Mutating a minibinder against phosphopantetheine adenylyltransferase

The target, phosphopantetheine adenylyltransferase from an Oscillospiraceae bacterium: MKDGKTVAIVPGSFDPITYGHIDIAKRAAALYDTVYLAVMINDQKKYTFSIEERERIAKRALYGVDNVCVISSKGMLWQLAKELSADAIVKGYRNQVDYDYEQKMAQFNAEKNPFAKTVLLEANEKYYCLSSTVVREKINNNESLEDMLPRAAINEINEILSKRKKS

The starting binder, 71 residues long: SSLFEPRGLSEEQERQIKEEFRREVERRGARSDADMFSVFARVLKQFAPLPEDVVVLEYLFFIVARDYEAQ

Predicted structure:
Amino acid sequence: MKDGKTVAIVPGSFDPITYGHIDIAKRAAALYDTVYLAVMINDQKKYTFSIEERERIAKRALYGVDNVCVISSKGMLWQLAKELSADAIVKGYRNQVDYDYEQKMAQFNAEKNPFAKTVLLEANEKYYCLSSTVVREKINNNESLEDMLPRAAINEINEILSKRKKS
Amino acid sequence: SSLFEPRGLSEEQERQIKEEFRREVERRGARSDADMFSVFARVLKQFAPLPEDVVVLEYLFFIVARDYEAQ
Repeated sequence: MKDGKTVAIVPGSFDPITYGHIDIAKRAAALYDTVYLAVMINDQKKYTFSIEERERIAKRALYGVDNVCVISSKGMLWQLAKELSADAIVKGYRNQVDYDYEQKMAQFNAEKNPFAKTVLLEANEKYYCLSSTVVREKINNNESLEDMLPRAAINEINEILSKRKKS
Repeated sequence: SSLFEPRGLSEEQERQIKEEFRREVERRGARSDADMFSVFARVLKQFAPLPEDVVVLEYLFFIVARDYEAQ
């Protein structure tokens, strides 16, 4: 029997995290005693930021949110959920198409992990157009990131990019 | 399955992905979920860009792996 504390996972690539992801993580933190924001990696994907860099950016973005713990995993989500004794996997959606797709994925997750339910949260409409892809495009175009993620996370991104220029 | 169509993959391409996955799993002797997941990602990459969300990739894998086990 668990100690009565509830656990959620907010999974994603977070390459990098955005205000949209932060909003979902904070709303999950209001619903569960502990939230793991889980930075996932797959060996066949190319990422702009390494898993360690993505973890650092996310930690800066979520500074001060006491019950959110940023972690990383090279394994599959269903295994991580078992290891953490997660009660929920929390994901965001923006529209009915996203919702329907996530519901079908939740069905498959239930087959592998019957104890960790999928919880779908509707995105705040002010964040509908935010994505990691847009952040990466802005970086490539030397555009401001102020509307995409917090200053502390932007500072971490800038430090990472500065180190790449010196090497 | 309907999870492939929103990715821009036709029913025929889904069938080809399943067939190629079977061949590669057997050729490489992949037995663990982790090894088969890596094989799936390599196969899918031949047909379309991998999903931005790795969790989506994982669920597409579960569809194909379930089909493989059912045979």

The site combined an apolar surface, including target Pro11, Met40, Met76, Leu77, Tyr101, Met105 and Phe108, with a polar loop running from Asn42 to Lys45. The binder covered it with its second and third helices, the loop between them and its N-terminal loop. Nothing here was made or assayed; all structures and outcomes were computed. Each variant was built on the incumbent, the best design up to that point, and compared with it.

1. Q13D changed a glutamine in the binder's first helix that had no lasting contact with the target. Predicted binding was improved, and the variant became the incumbent. Asp13 made no lasting contact either. Elsewhere, binder Phe37 gained packing against target Asn42, and binder Asp53 no longer lay close to the like charge of target Glu102. Any benefit was presumably indirect.

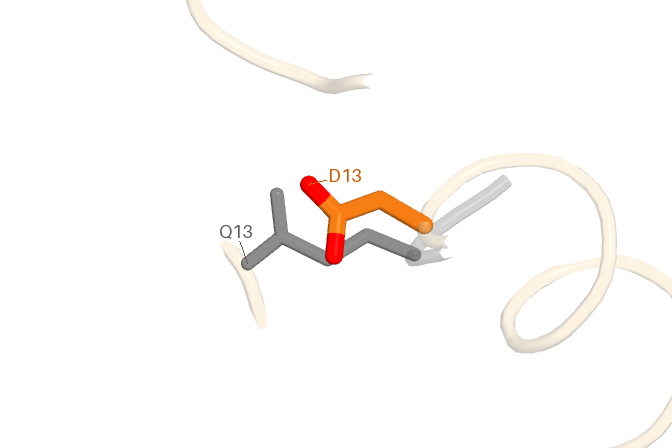
Q13D, with no target residue near enough to draw; close-ups show the old side chain in gray, the new in orange and target residues in blue. In every panel, a dashed line is a polar contact in that particular model; the text counts only contacts that most of the models share.

2. R42S+F61Y altered binder Arg42, which rested on target Gln44, and binder Phe61, which rested on target Met76. The calculation favored neither design, so the incumbent stayed. Both new residues kept the same partners, suggesting that these contacts needed neither the arginine's charge nor a wholly apolar ring.

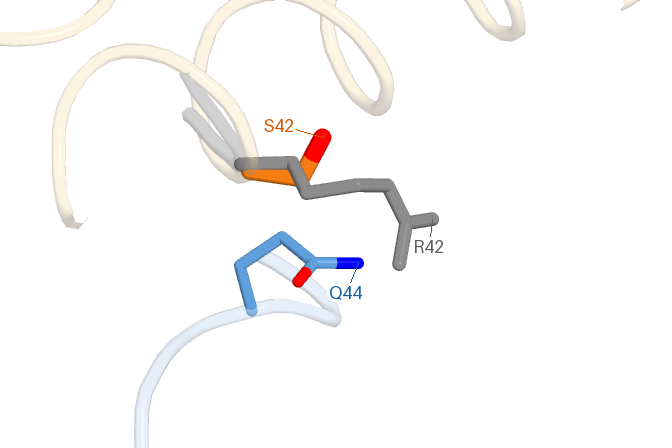
R42S beside target Gln44.

3. A34N replaced a second-helix alanine that only grazed target Met76. The variant was superior by the score and was carried forward. Asn34 hydrogen-bonded to target Gln79, and binder Tyr59 gained a hydrogen bond to target Asn109. The amide probably helped by reaching a polar partner that a methyl group could not use.

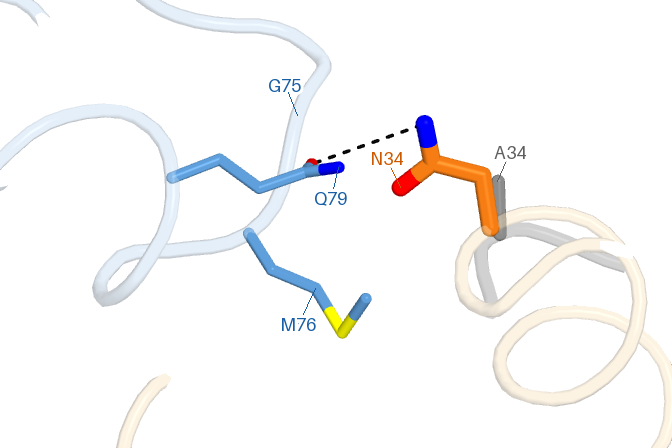
A34N with target Gly75, Met76 and Gln79.

4. V55N changed a third-helix valine that lay against target Pro11 and Leu77. By the model, this variant was far less likely to bind, and it was dropped. Asn55 merely brushed its neighbors, and the bond from binder Tyr59 to target Asn109 disappeared. An amide in this largely apolar spot probably gave up water without finding a partner in return.

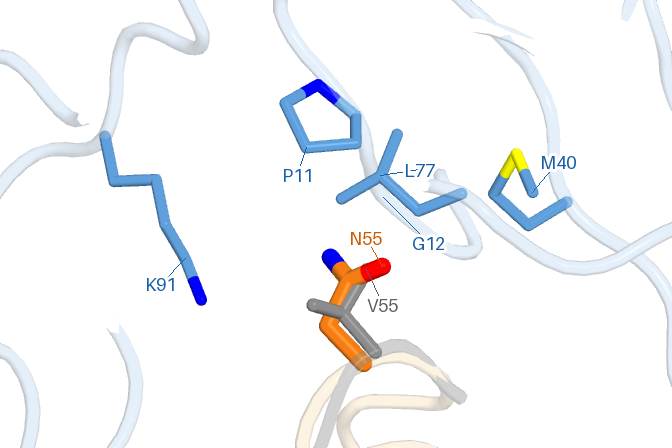
V55N among target Pro11, Gly12, Met40, Leu77 and Lys91.

5. P6R replaced a proline in the binder's N-terminal loop that leaned on target Tyr101. The mutation was expected to hurt and was not kept. Arg6 still touched Tyr101, and added a salt bridge to target Asp98 and a hydrogen bond to the backbone of target Val97. However, binder Leu3 lost its backbone hydrogen bond to Tyr101. The rigid proline may have held the loop in place, a role the new bonds could not make up for.

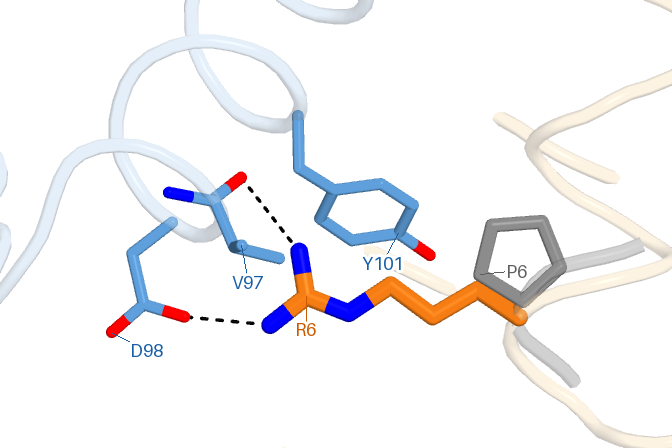
P6R with target Val97, Asp98 and Tyr101.

6. S1D put a carboxylate on the binder's first residue, where serine had lightly touched target Lys104. The calculation disfavored it, leaving the incumbent in place. Asp1 formed no salt bridge with the lysine and only skimmed target Phe108, while binder Asn34 lost its bond to target Gln79. These contacts did not clearly explain the result.

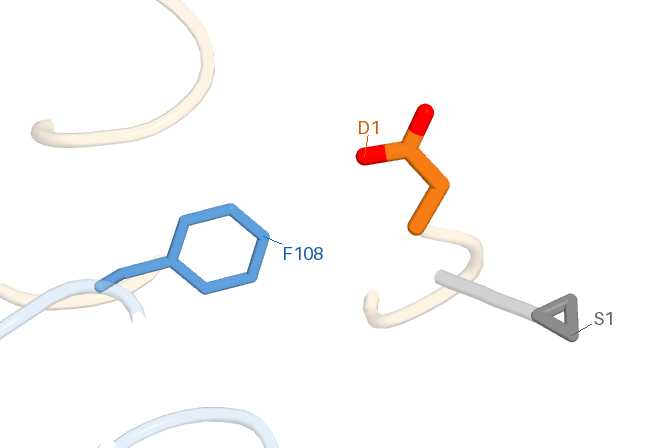
S1D near target Phe108, with the old binder laid onto the new pose.

7. P6R+V55N replaced both the binder proline against target Tyr101 and the valine against target Pro11 and Leu77. Predicted binding was greatly reduced, and the pair was discarded. Arg6 packed against Tyr101 without its earlier salt bridge, Asn55 again sat loosely, and the backbone bond from binder Leu3 was again missing. V55N alone had caused a large decline, so it was probably the main cause here.

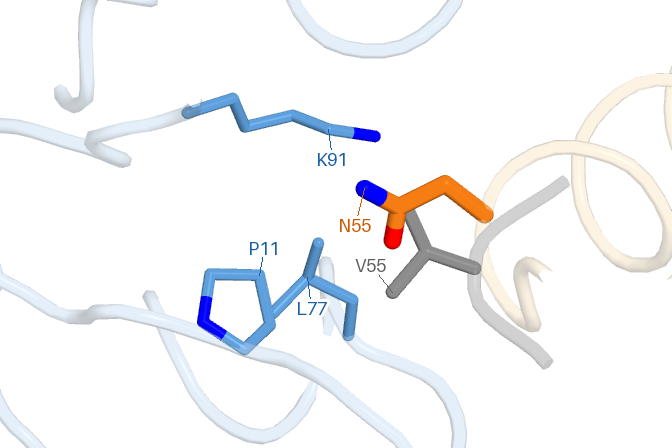
V55N with target Pro11, Leu77 and Lys91.

8. A41S+V54P changed binder Ala41, which touched target Gln44, and binder Val54, which met target Met40 and Lys45 at the start of the third helix. The pair was favored by the calculation and entered the incumbent. Ser41 kept its contact and added a hydrogen bond to target Asn42. Pro54 fitted against target Gly12, Ser13 and Met40, and binder Arg7 settled on target Tyr101. Proline often suits a helix's first turn, but neither mutation was tried alone, so the credit could not be divided.

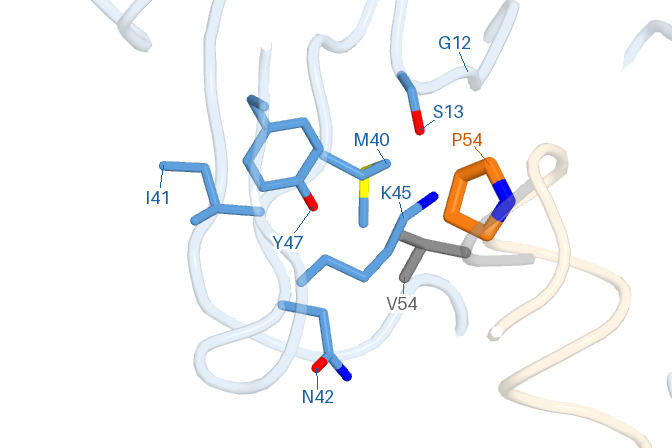
V54P with target Gly12, Ser13, Met40, Asn42 and Lys45.

9. R7V removed the binder loop arginine that now lay on target Tyr101. Predicted binding was essentially unchanged, and arginine stayed. Val7 had no persistent contact with the target, which suggested that the arginine's packing contributed little.

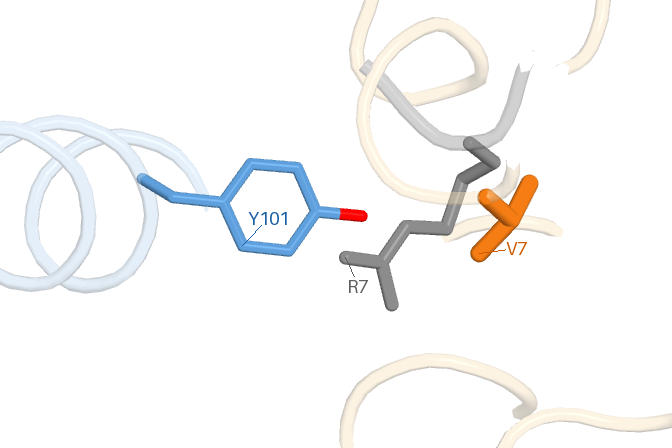
R7V near target Tyr101.

10. E58D shortened a third-helix glutamate that packed against target Met76 and Leu77 and hydrogen-bonded to the backbone of Leu77 and Trp78. The variant proved far inferior by the score and was set aside. Asp58 kept both bonds, but the binder shifted, and its Leu3 lost contacts with target Tyr101 and Lys104. The shorter side chain apparently reached the same backbone only by pulling the binder out of position.

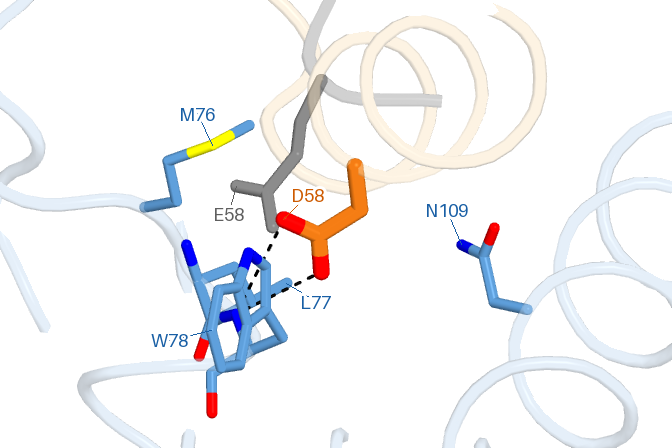
E58D with target Met76, Leu77, Trp78 and Asn109.

11. E58Q replaced the same glutamate, bonded to the backbone of target Leu77 and Trp78, with a neutral amide. By the model, the variant was about as likely to bind, so glutamate remained. Gln58 hydrogen-bonded to the backbone of target Gly75 and Leu77 and packed against Met76 and Trp78. Taken with E58D, this implied that reach mattered more than charge.

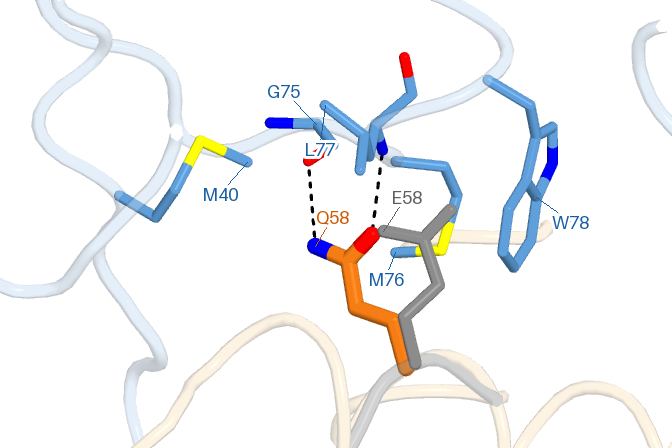
E58Q with target Met40, Gly75, Met76, Leu77 and Trp78.

12. P51L changed a proline in the loop before the binder's third helix, whose backbone hydrogen-bonded to target Lys45. It was expected to hurt badly and was not adopted. Leu51 lacked that bond and scarcely met target Asn42. Binder Leu50 also came away from target Gln44 and Lys45, and binder Ser41 lost its bond to Asn42. Leucine has the same backbone carbonyl, so proline's value probably lay in shaping the loop.

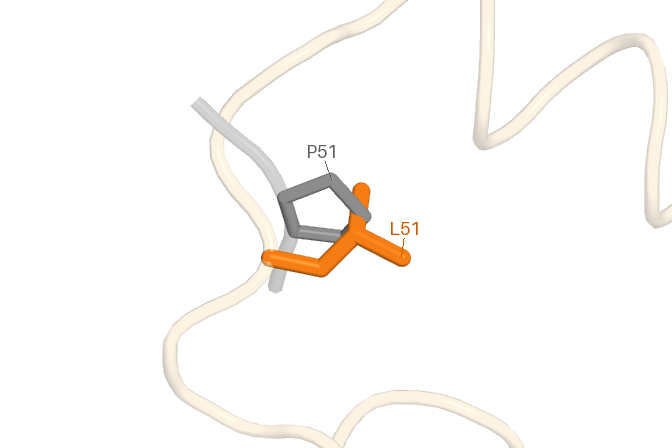
P51L, with no target residue near enough to draw.

13. R7M exchanged the binder arginine on target Tyr101 for a long, uncharged side chain. The variant was level with the incumbent by the score and did not replace it. Like valine, methionine made no sustained contact, further evidence that this contact was dispensable.

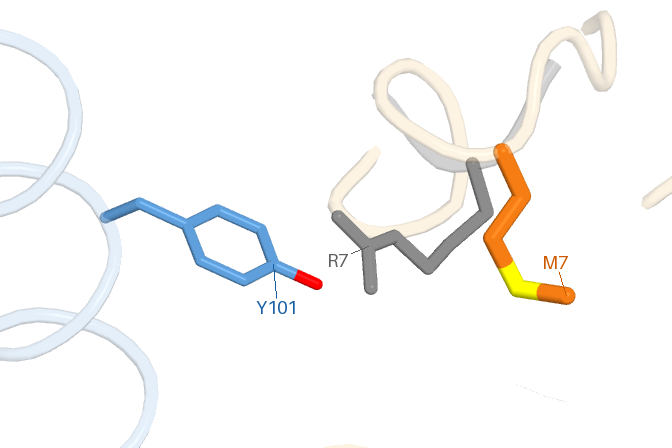
R7M near target Tyr101.

14. R66K altered a third-helix arginine that lay on target Phe108 and formed a salt bridge with target Glu111. It was expected neither to help nor to hurt, and arginine was retained. Lys66 made only glancing contact with Glu111. The original interactions probably added little, as is common for exposed salt bridges.

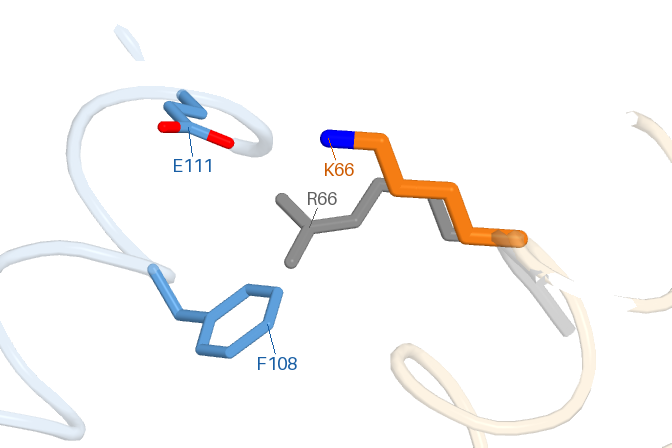
R66K with target Phe108 and Glu111.

15. D33N neutralized a second-helix aspartate that, in the incumbent, only brushed target Met76, Trp78 and Gln79. Predicted binding hardly moved, and the incumbent stood. Asn33 packed against Met76, while binder Asn34 lost its bond to Gln79. The two changes may have canceled, or both may have been minor.

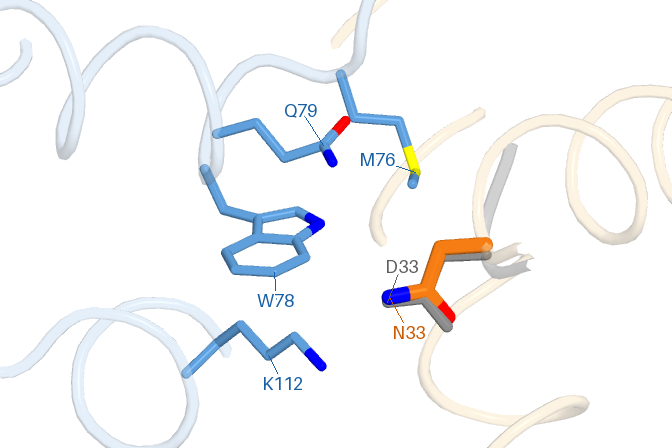
D33N with target Met76, Trp78, Gln79 and Lys112.

16. F37L replaced the second-helix phenylalanine resting on target Met76. The calculation strongly disfavored the variant, which was dropped. It could not be placed reliably on the target, so its contacts were unknown. Aromatic rings pair well with methionine, and the smaller leucine may have failed to support either that contact or the binder's own packing.

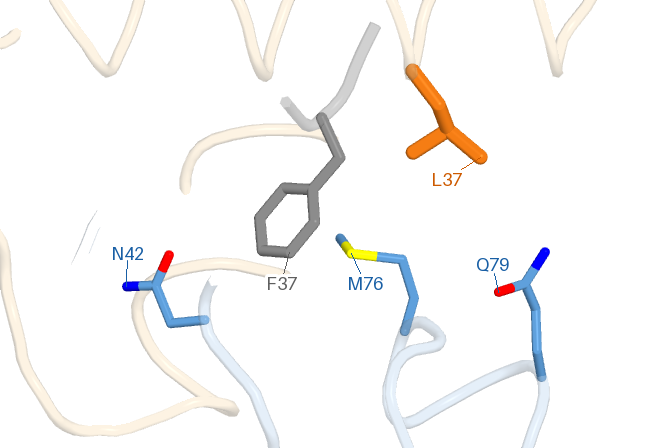
F37L with target Asn42, Met76 and Gln79.

The best design was variant 8, carrying Q13D+A34N+A41S+V54P. It was far superior to the starting binder by the score, and its interface was predicted with confidence.

Its sequence: SSLFEPRGLSEEDERQIKEEFRREVERRGARSDNDMFSVFSRVLKQFAPLPEDPVVLEYLFFIVARDYEAQ

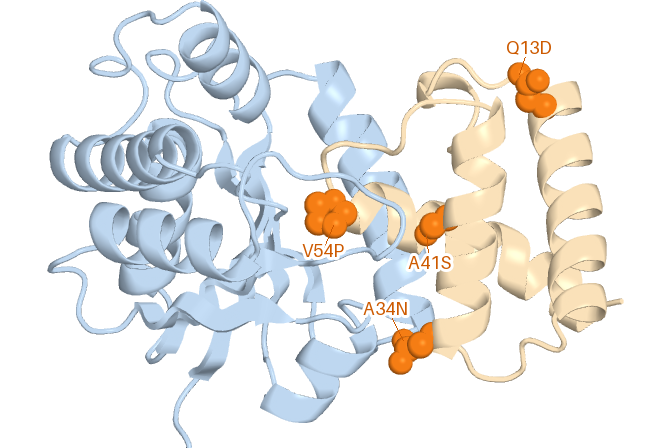
The final complex, with the target in pale blue, the binder in pale orange and the side chains that differ from the start as orange spheres.

Against this target, the predictions favored an apolar side chain at binder position 55, against target Pro11 and Leu77, and an aromatic ring at 37, against target Met76. Position 58 called for a polar side chain as long as glutamate or glutamine to reach the backbone around target Leu77. Prolines at 6 and 51 appeared to position the binder loops that met target Tyr101 and Lys45. Binder Leu3, Val56, Tyr59, Phe62 and Ile63 covered the target helix bearing Tyr101, Met105 and Phe108, although none was mutated.

The calculations also favored Asp13, Asn34, and Ser41 together with Pro54, and tolerated the substitutions tried at binder positions 7, 33, 42, 61 and 66. They argued against an amide at 55, a shorter side chain at 58, leucine at 37, aspartate at 1, and giving up either loop proline, even in exchange for a new salt bridge.